Designing a nanobody against a relaxase domain

The target was a relaxase/mobilization nuclease domain-containing protein from Gammaproteobacteria, and the binder was a 116-residue nanobody. Every structure described here, and every gain, loss or tie, was estimated by computation rather than measured.

Target sequence: MDYLLNKPDDTAQILQGDPRLSQSIADSLYFNNTYTAGCLSFEESDLPEIQKREIMARFEKAMFAGLEPEQYNIAWVQHTDKGRLELNFVIPNVEMTSGKRLQP

Starting nanobody: QVQLQESGGGLVQAGGSLRLSCAASGNTLSDYPVGWYRQAPGKEREFVAGIVDDLKAYADSVKGRFTISRDNAKNTVYLQMNSLKPEDTAVYYCAAGEAFNNPDYWGQGTQVTVSS

Residues are numbered sequentially along each chain, not by an antibody scheme. In the starting model, the binder's CDR2 and adjoining framework ran alongside a target strand, with K56, Y58 and D60 making backbone hydrogen bonds to the target's S41, C39 and A37, respectively. Binder L55 lay against the target's F42, I55 and R58. In CDR3, F100 and N101 met a target helix at A62 and M63 and the loop beyond it at A65. Salt bridges joined binder E44 to target R101, binder D53 to target R58, and binder K63 to target E86.

Mutations always refer to the binder. Each variant was made from, and compared with, the best design so far, called the parent.

1. L55Y with Y58W left the binder's predicted hold on the target far looser than the parent's. Binder L55 had nestled against the target's F42, I55 and R58, and binder Y58 against its C39 and S41. The variant had no reliable modelled placement, so its contacts were unknown. Both side chains grew, which may have crowded CDR2, but neither could be blamed alone.

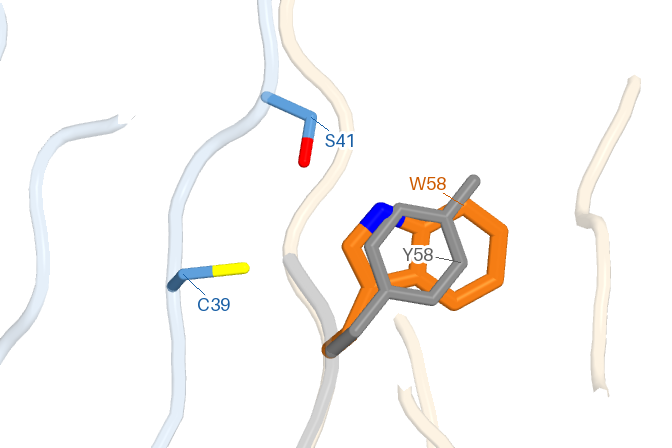
Y58W near target C39 and S41, with the old side chain in gray, the new one in orange and the target's residues in blue. These views use one predicted model apiece and draw its polar contacts as dashes; the text counts only contacts that most of the models share.

2. Given N102R, predicted binding stayed about level. Binder N102 had no consistent partner, whereas the longer arginine reached the target's A65, and binder A99 settled against target A62. These additions brought no clear benefit, and the starting design remained the parent.

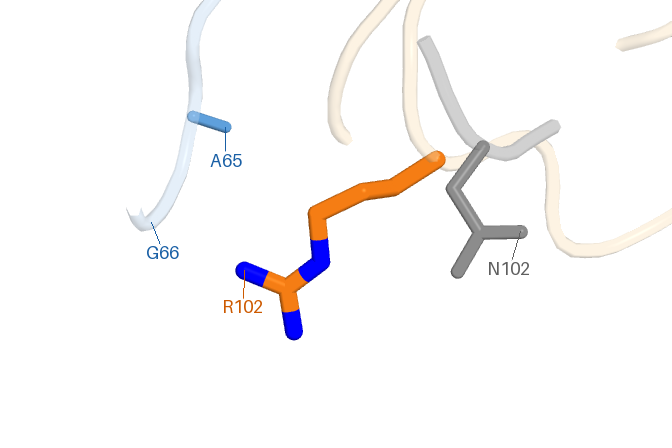
N102R beside target A65 and G66.

3. The computed outcome of K56M with F100P was a loss of engagement, and the complex could not be modelled with confidence. Both original residues had made backbone hydrogen bonds, K56 to target S41 and F100 to target A62. Proline lacks an amide hydrogen and restricts the backbone, so it may have disturbed CDR3, though the methionine was not tested separately.

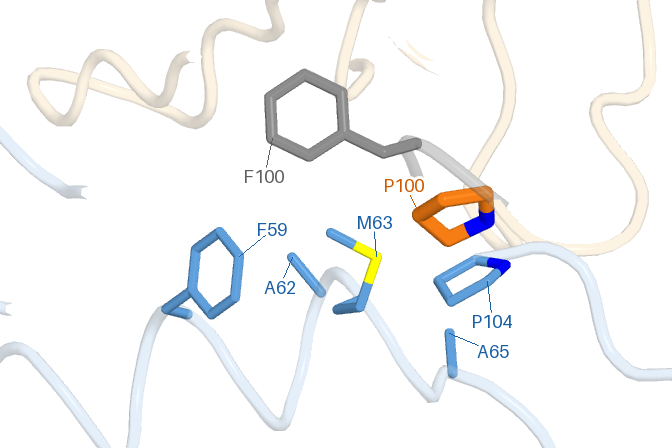
F100P with target F59, A62, M63, A65 and P104.

4. Following L55M and F100Y, the complex showed severely impaired binding in the prediction. No dependable arrangement emerged to replace the contacts of binder L55 with target F42, I55 and R58, or of F100 with target A62 and M63. Both mutations look conservative, but methionine is more flexible than leucine, and tyrosine brings a hydroxyl to a nonpolar patch. Either could have been costly.

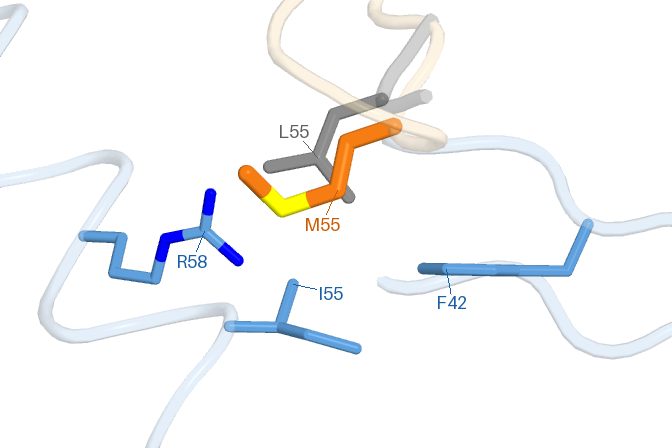
L55M near target F42, I55 and R58.

5. A99F loosened the modelled hold on the target. The binder's alanine had only grazed target A62 and A65, and with phenylalanine the binding position became uncertain. A light contact need not mean spare room, and the ring was probably too large.

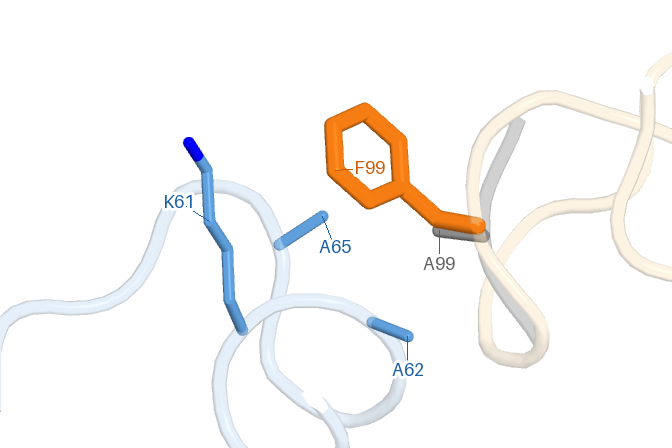
A99F beside target K61, A62 and A65.

6. With F100I, expected binding held roughly steady. Isoleucine kept the backbone bond to target A62 and the packing against A62 and M63, suggesting that an aromatic ring was dispensable. Binder V52 gained contact with target A62, while binder L55 lost target F42 and binder N101 lost its bond to target A65. The mutation was not kept.

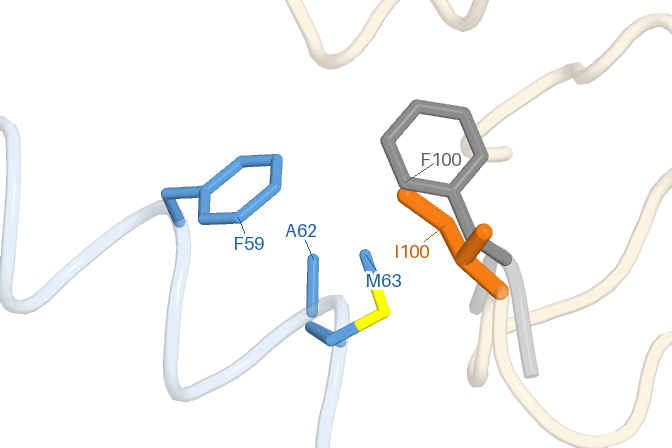
F100I with target F59, A62 and M63.

7. For A99V, the predicted result was essentially no change. Valine only brushed target A62. The binder's F47 and V52 picked up target T36 and A62, respectively, but F100 lost its backbone bond and binder N101 let go of target M63. Gains and losses apparently balanced, and alanine stayed.

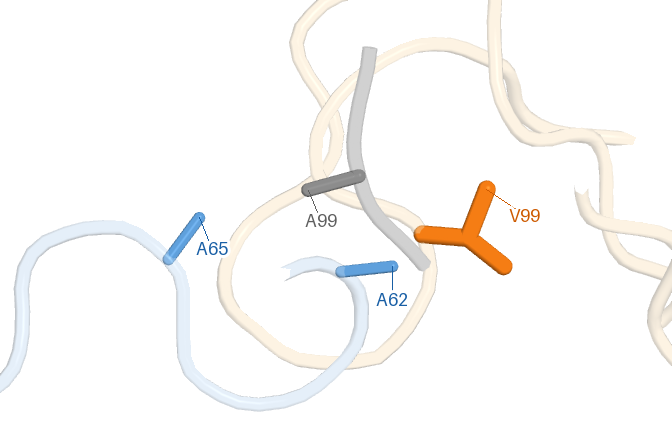
A99V near target A62 and A65.

8. After A59P, the complex showed weaker predicted binding and had no trustworthy modelled geometry. Binder A59 had hardly touched target A37 and G38, but it sat between Y58 and D60, both bonded to the target strand. Proline plausibly distorted that stretch of paired backbone.

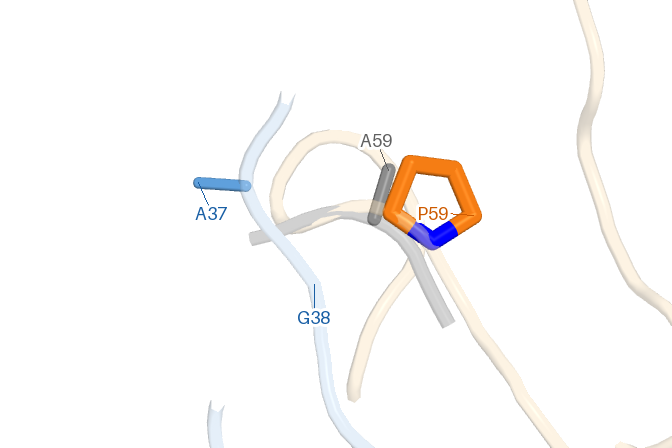
A59P alongside target A37 and G38.

9. K56P with Y58F left the computed hold much looser. The parent's residues had bonded through their backbones to target S41 and C39, and the variant could not be placed reliably. Proline in a strand pairing was the likelier culprit on chemical grounds, but the loss of the tyrosine hydroxyl could not be cleared.

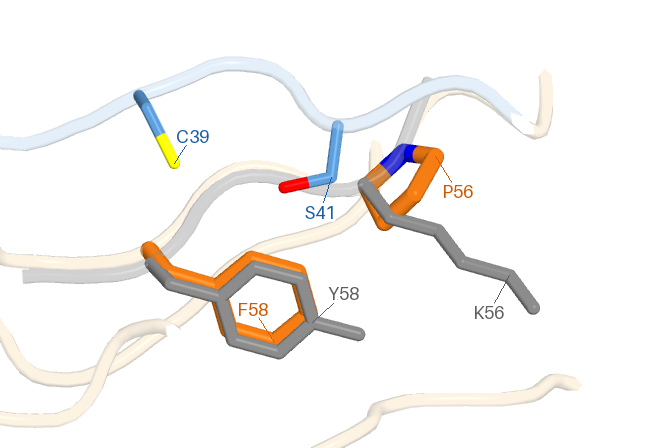
Y58F and K56P with target C39 and S41.

10. Given Y58L and F100N, predicted binding dropped steeply, with no convincing model of the complex. One mutation removed the ring that lay on target C39 and S41. The other put a polar amide where phenylalanine had covered target A62 and M63, probably a poor match for those nonpolar side chains. Their separate effects were unresolved.

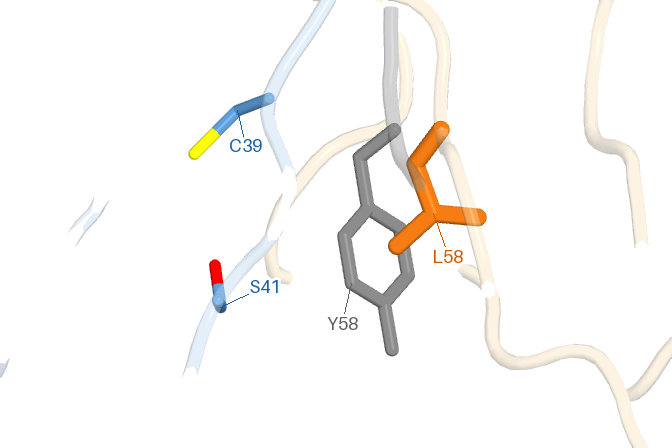
Y58L beside target C39 and S41.

11. D53E with Y58R made no appreciable difference to modelled engagement. Glutamate preserved the salt bridge to target R58. The binder's new arginine kept the backbone bond to target C39 without the tyrosine's packing, suggesting that the ring was not essential. Elsewhere, binder K56 and N101 lost hydrogen bonds to target S41 and M63, and binder K63 approached the like-charged target K82. The starting design was still the parent.

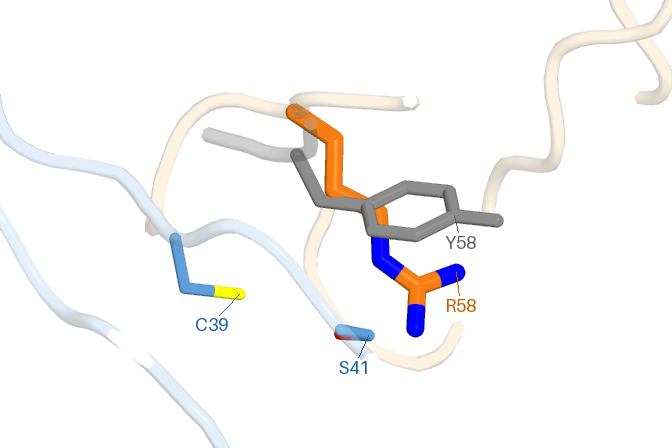
Y58R near target C39 and S41.

12. Following F100L and N101A, the complex showed improved predicted binding. Leucine kept the backbone bond to target A62 and packed against M63. Binder N101 had hydrogen-bonded to the backbone of target M63 and A65, whereas alanine bonded to M63 through its own backbone and touched both M63 and target L102. Binder F47 and V52 also gained target T36 and A62. Nonpolar side chains seemed to suit this patch, although the credit belonged to the pair. This variant became the parent.

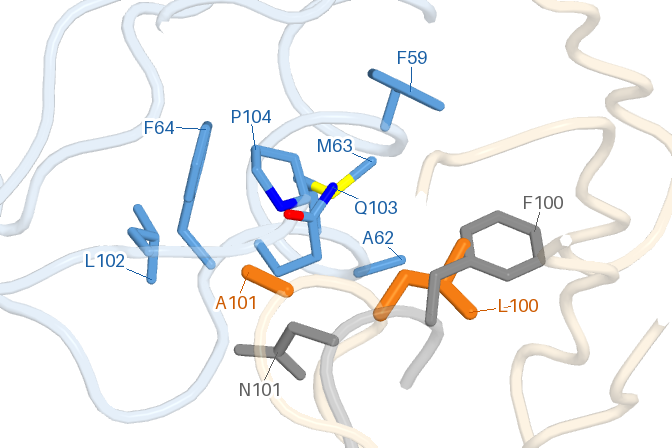
N101A and F100L among target F59, A62, M63, F64, L102, Q103 and P104.

13. A57M with A99I made the expected hold far looser than the new parent's. Binder A57 had rested on target F59, and A99 on target A65, and the variant yielded no credible placement. Both mutations added bulk where a methyl group already reached the target, so crowding was a reasonable inference. At position 99, valine had been tolerated earlier and phenylalanine had not.

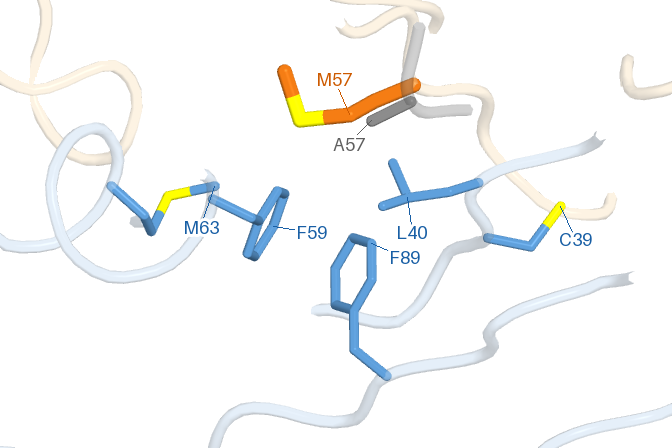
A57M with target C39, L40, F59, M63 and F89.

14. With Y58L and N102R, predicted binding rose. Leucine retained the backbone bond to target C39 but gave up the tyrosine's packing on S41, and arginine reached target L67 where asparagine had had no steady partner. Binder A57 gained target F89, while K56 lost its bond to target S41. N102R alone had been neutral and Y58L had fared badly alongside F100N, but both results came from the earlier parent, so neither isolated this gain. Both mutations were carried forward.

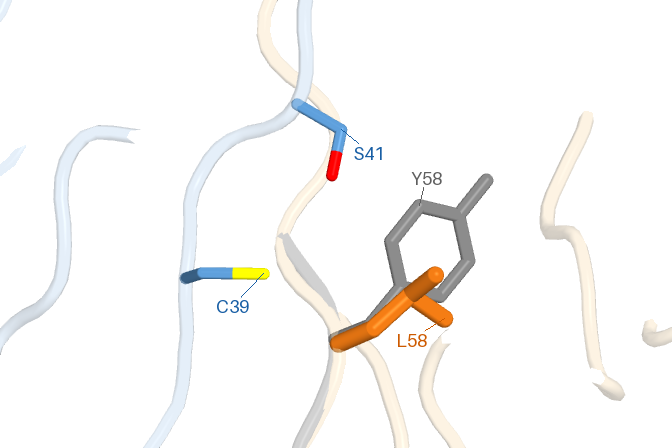
Y58L next to target C39 and S41.

15. The predicted outcome of K56R with L100A was a loss. Arginine, like lysine, only skimmed target C39, L40 and S41. Alanine still touched target M63 and bonded to A62, but lacked leucine's backbone bond to M63 in this parent, and binder P33 lost target A62. Reduced nonpolar cover of the helix was a plausible cause, though K56R may have contributed.

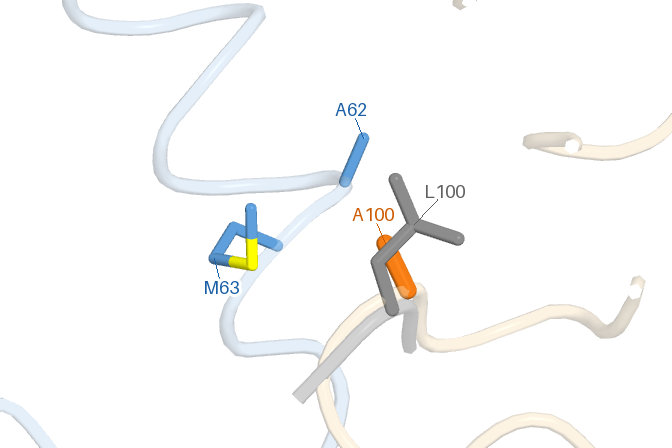
L100A beside target A62 and M63.

16. After L55K and L100Q, modelled binding was greatly impaired and the binder's position was unresolved. Binder L55 had packed against target I55, R58 and F59, and L100 against target M63. Lysine brought positive charge toward the target's arginine, and glutamine brought polarity to a greasy surface. Either mismatch might explain the result.

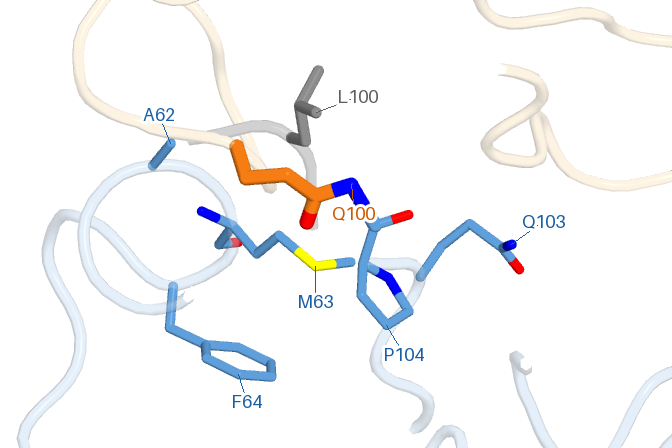
L100Q with target A62, M63, F64, Q103 and P104.

17. L100V left the predicted hold looser than the parent's. Valine kept the backbone bond to target A62 and the packing on M63, but not the backbone bond to M63. Since leucine, and earlier phenylalanine and isoleucine, had all served here, valine may simply have been too short. Leucine was retained.

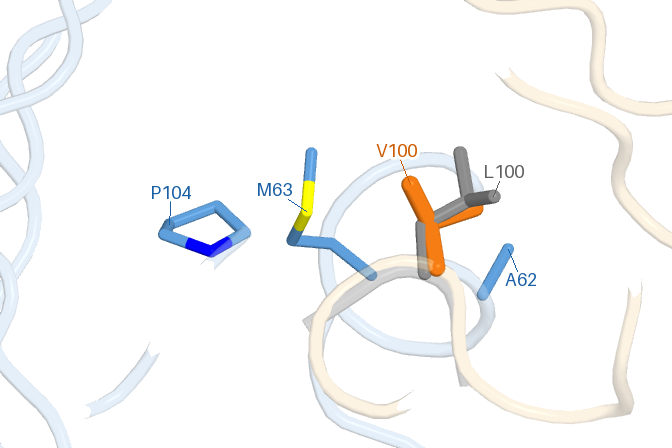
L100V near target A62, M63 and P104.

18. Given A101I, predicted binding rose sharply. Isoleucine kept the backbone bond to target M63 and the packing on M63 and L102, and binder W106 gained target P104. Alanine's contacts in this parent with target F64 and Q103 disappeared, so the contacts alone did not explain the size of the gain. The larger side chain probably filled the nonpolar space between M63 and L102 more fully. The mutation was kept.

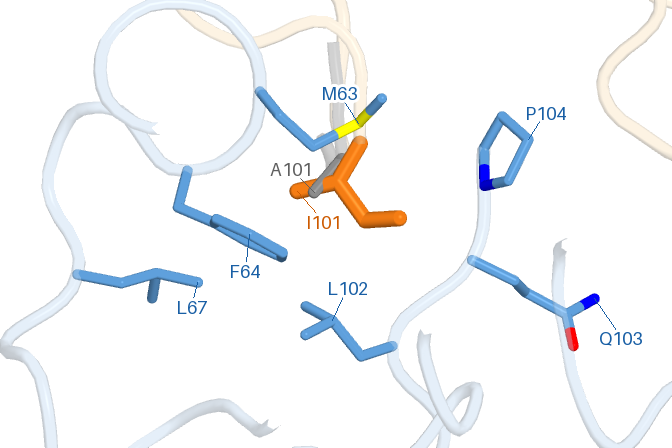
A101I among target M63, F64, L67, L102, Q103 and P104.

Variant 18 was the best design overall. It differed from the start by Y58L, F100L, N101I and N102R, had a confidently modelled interface, and was predicted to bind far better.

Final nanobody: QVQLQESGGGLVQAGGSLRLSCAASGNTLSDYPVGWYRQAPGKEREFVAGIVDDLKALADSVKGRFTISRDNAKNTVYLQMNSLKPEDTAVYYCAAGEALIRPDYWGQGTQVTVSS

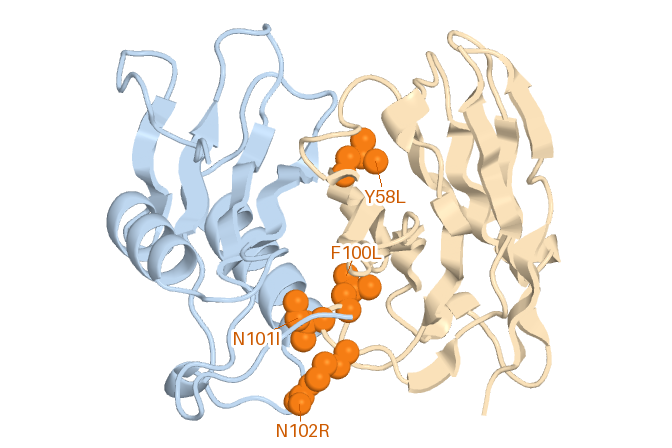
The whole final complex, with the target in pale blue, the binder in pale orange and the side chains that differ from the start as orange spheres.

For this target, the predictions favored nonpolar CDR3 side chains over the target's A62, M63 and L102: leucine at binder position 100 and, most clearly, isoleucine at 101. They also favored a backbone able to pair with target C39 and A37 through binder positions 58 and 60. Position 58 needed no aromatic ring, and its leucine helped in combination with R102, although that arginine had no steady contact in the final model.

The favored design kept binder L55 against target I55, R58 and F59, and small residues at binder 57 and 99. Its framework Y37 and W106, with CDR3 P103, packed on target P104. Binder E44, D54 (in place of D53 at the start) and K63 formed salt bridges with target R101, R58 and E86, respectively.

The predictions argued against proline at binder 59, phenylalanine at 99 and shortening to valine at 100. More tentatively, because the evidence came from paired mutations, they disfavored replacing L55, enlarging A57, placing tryptophan at 58 or proline at 56 or 100, and putting alanine or a polar side chain at 100.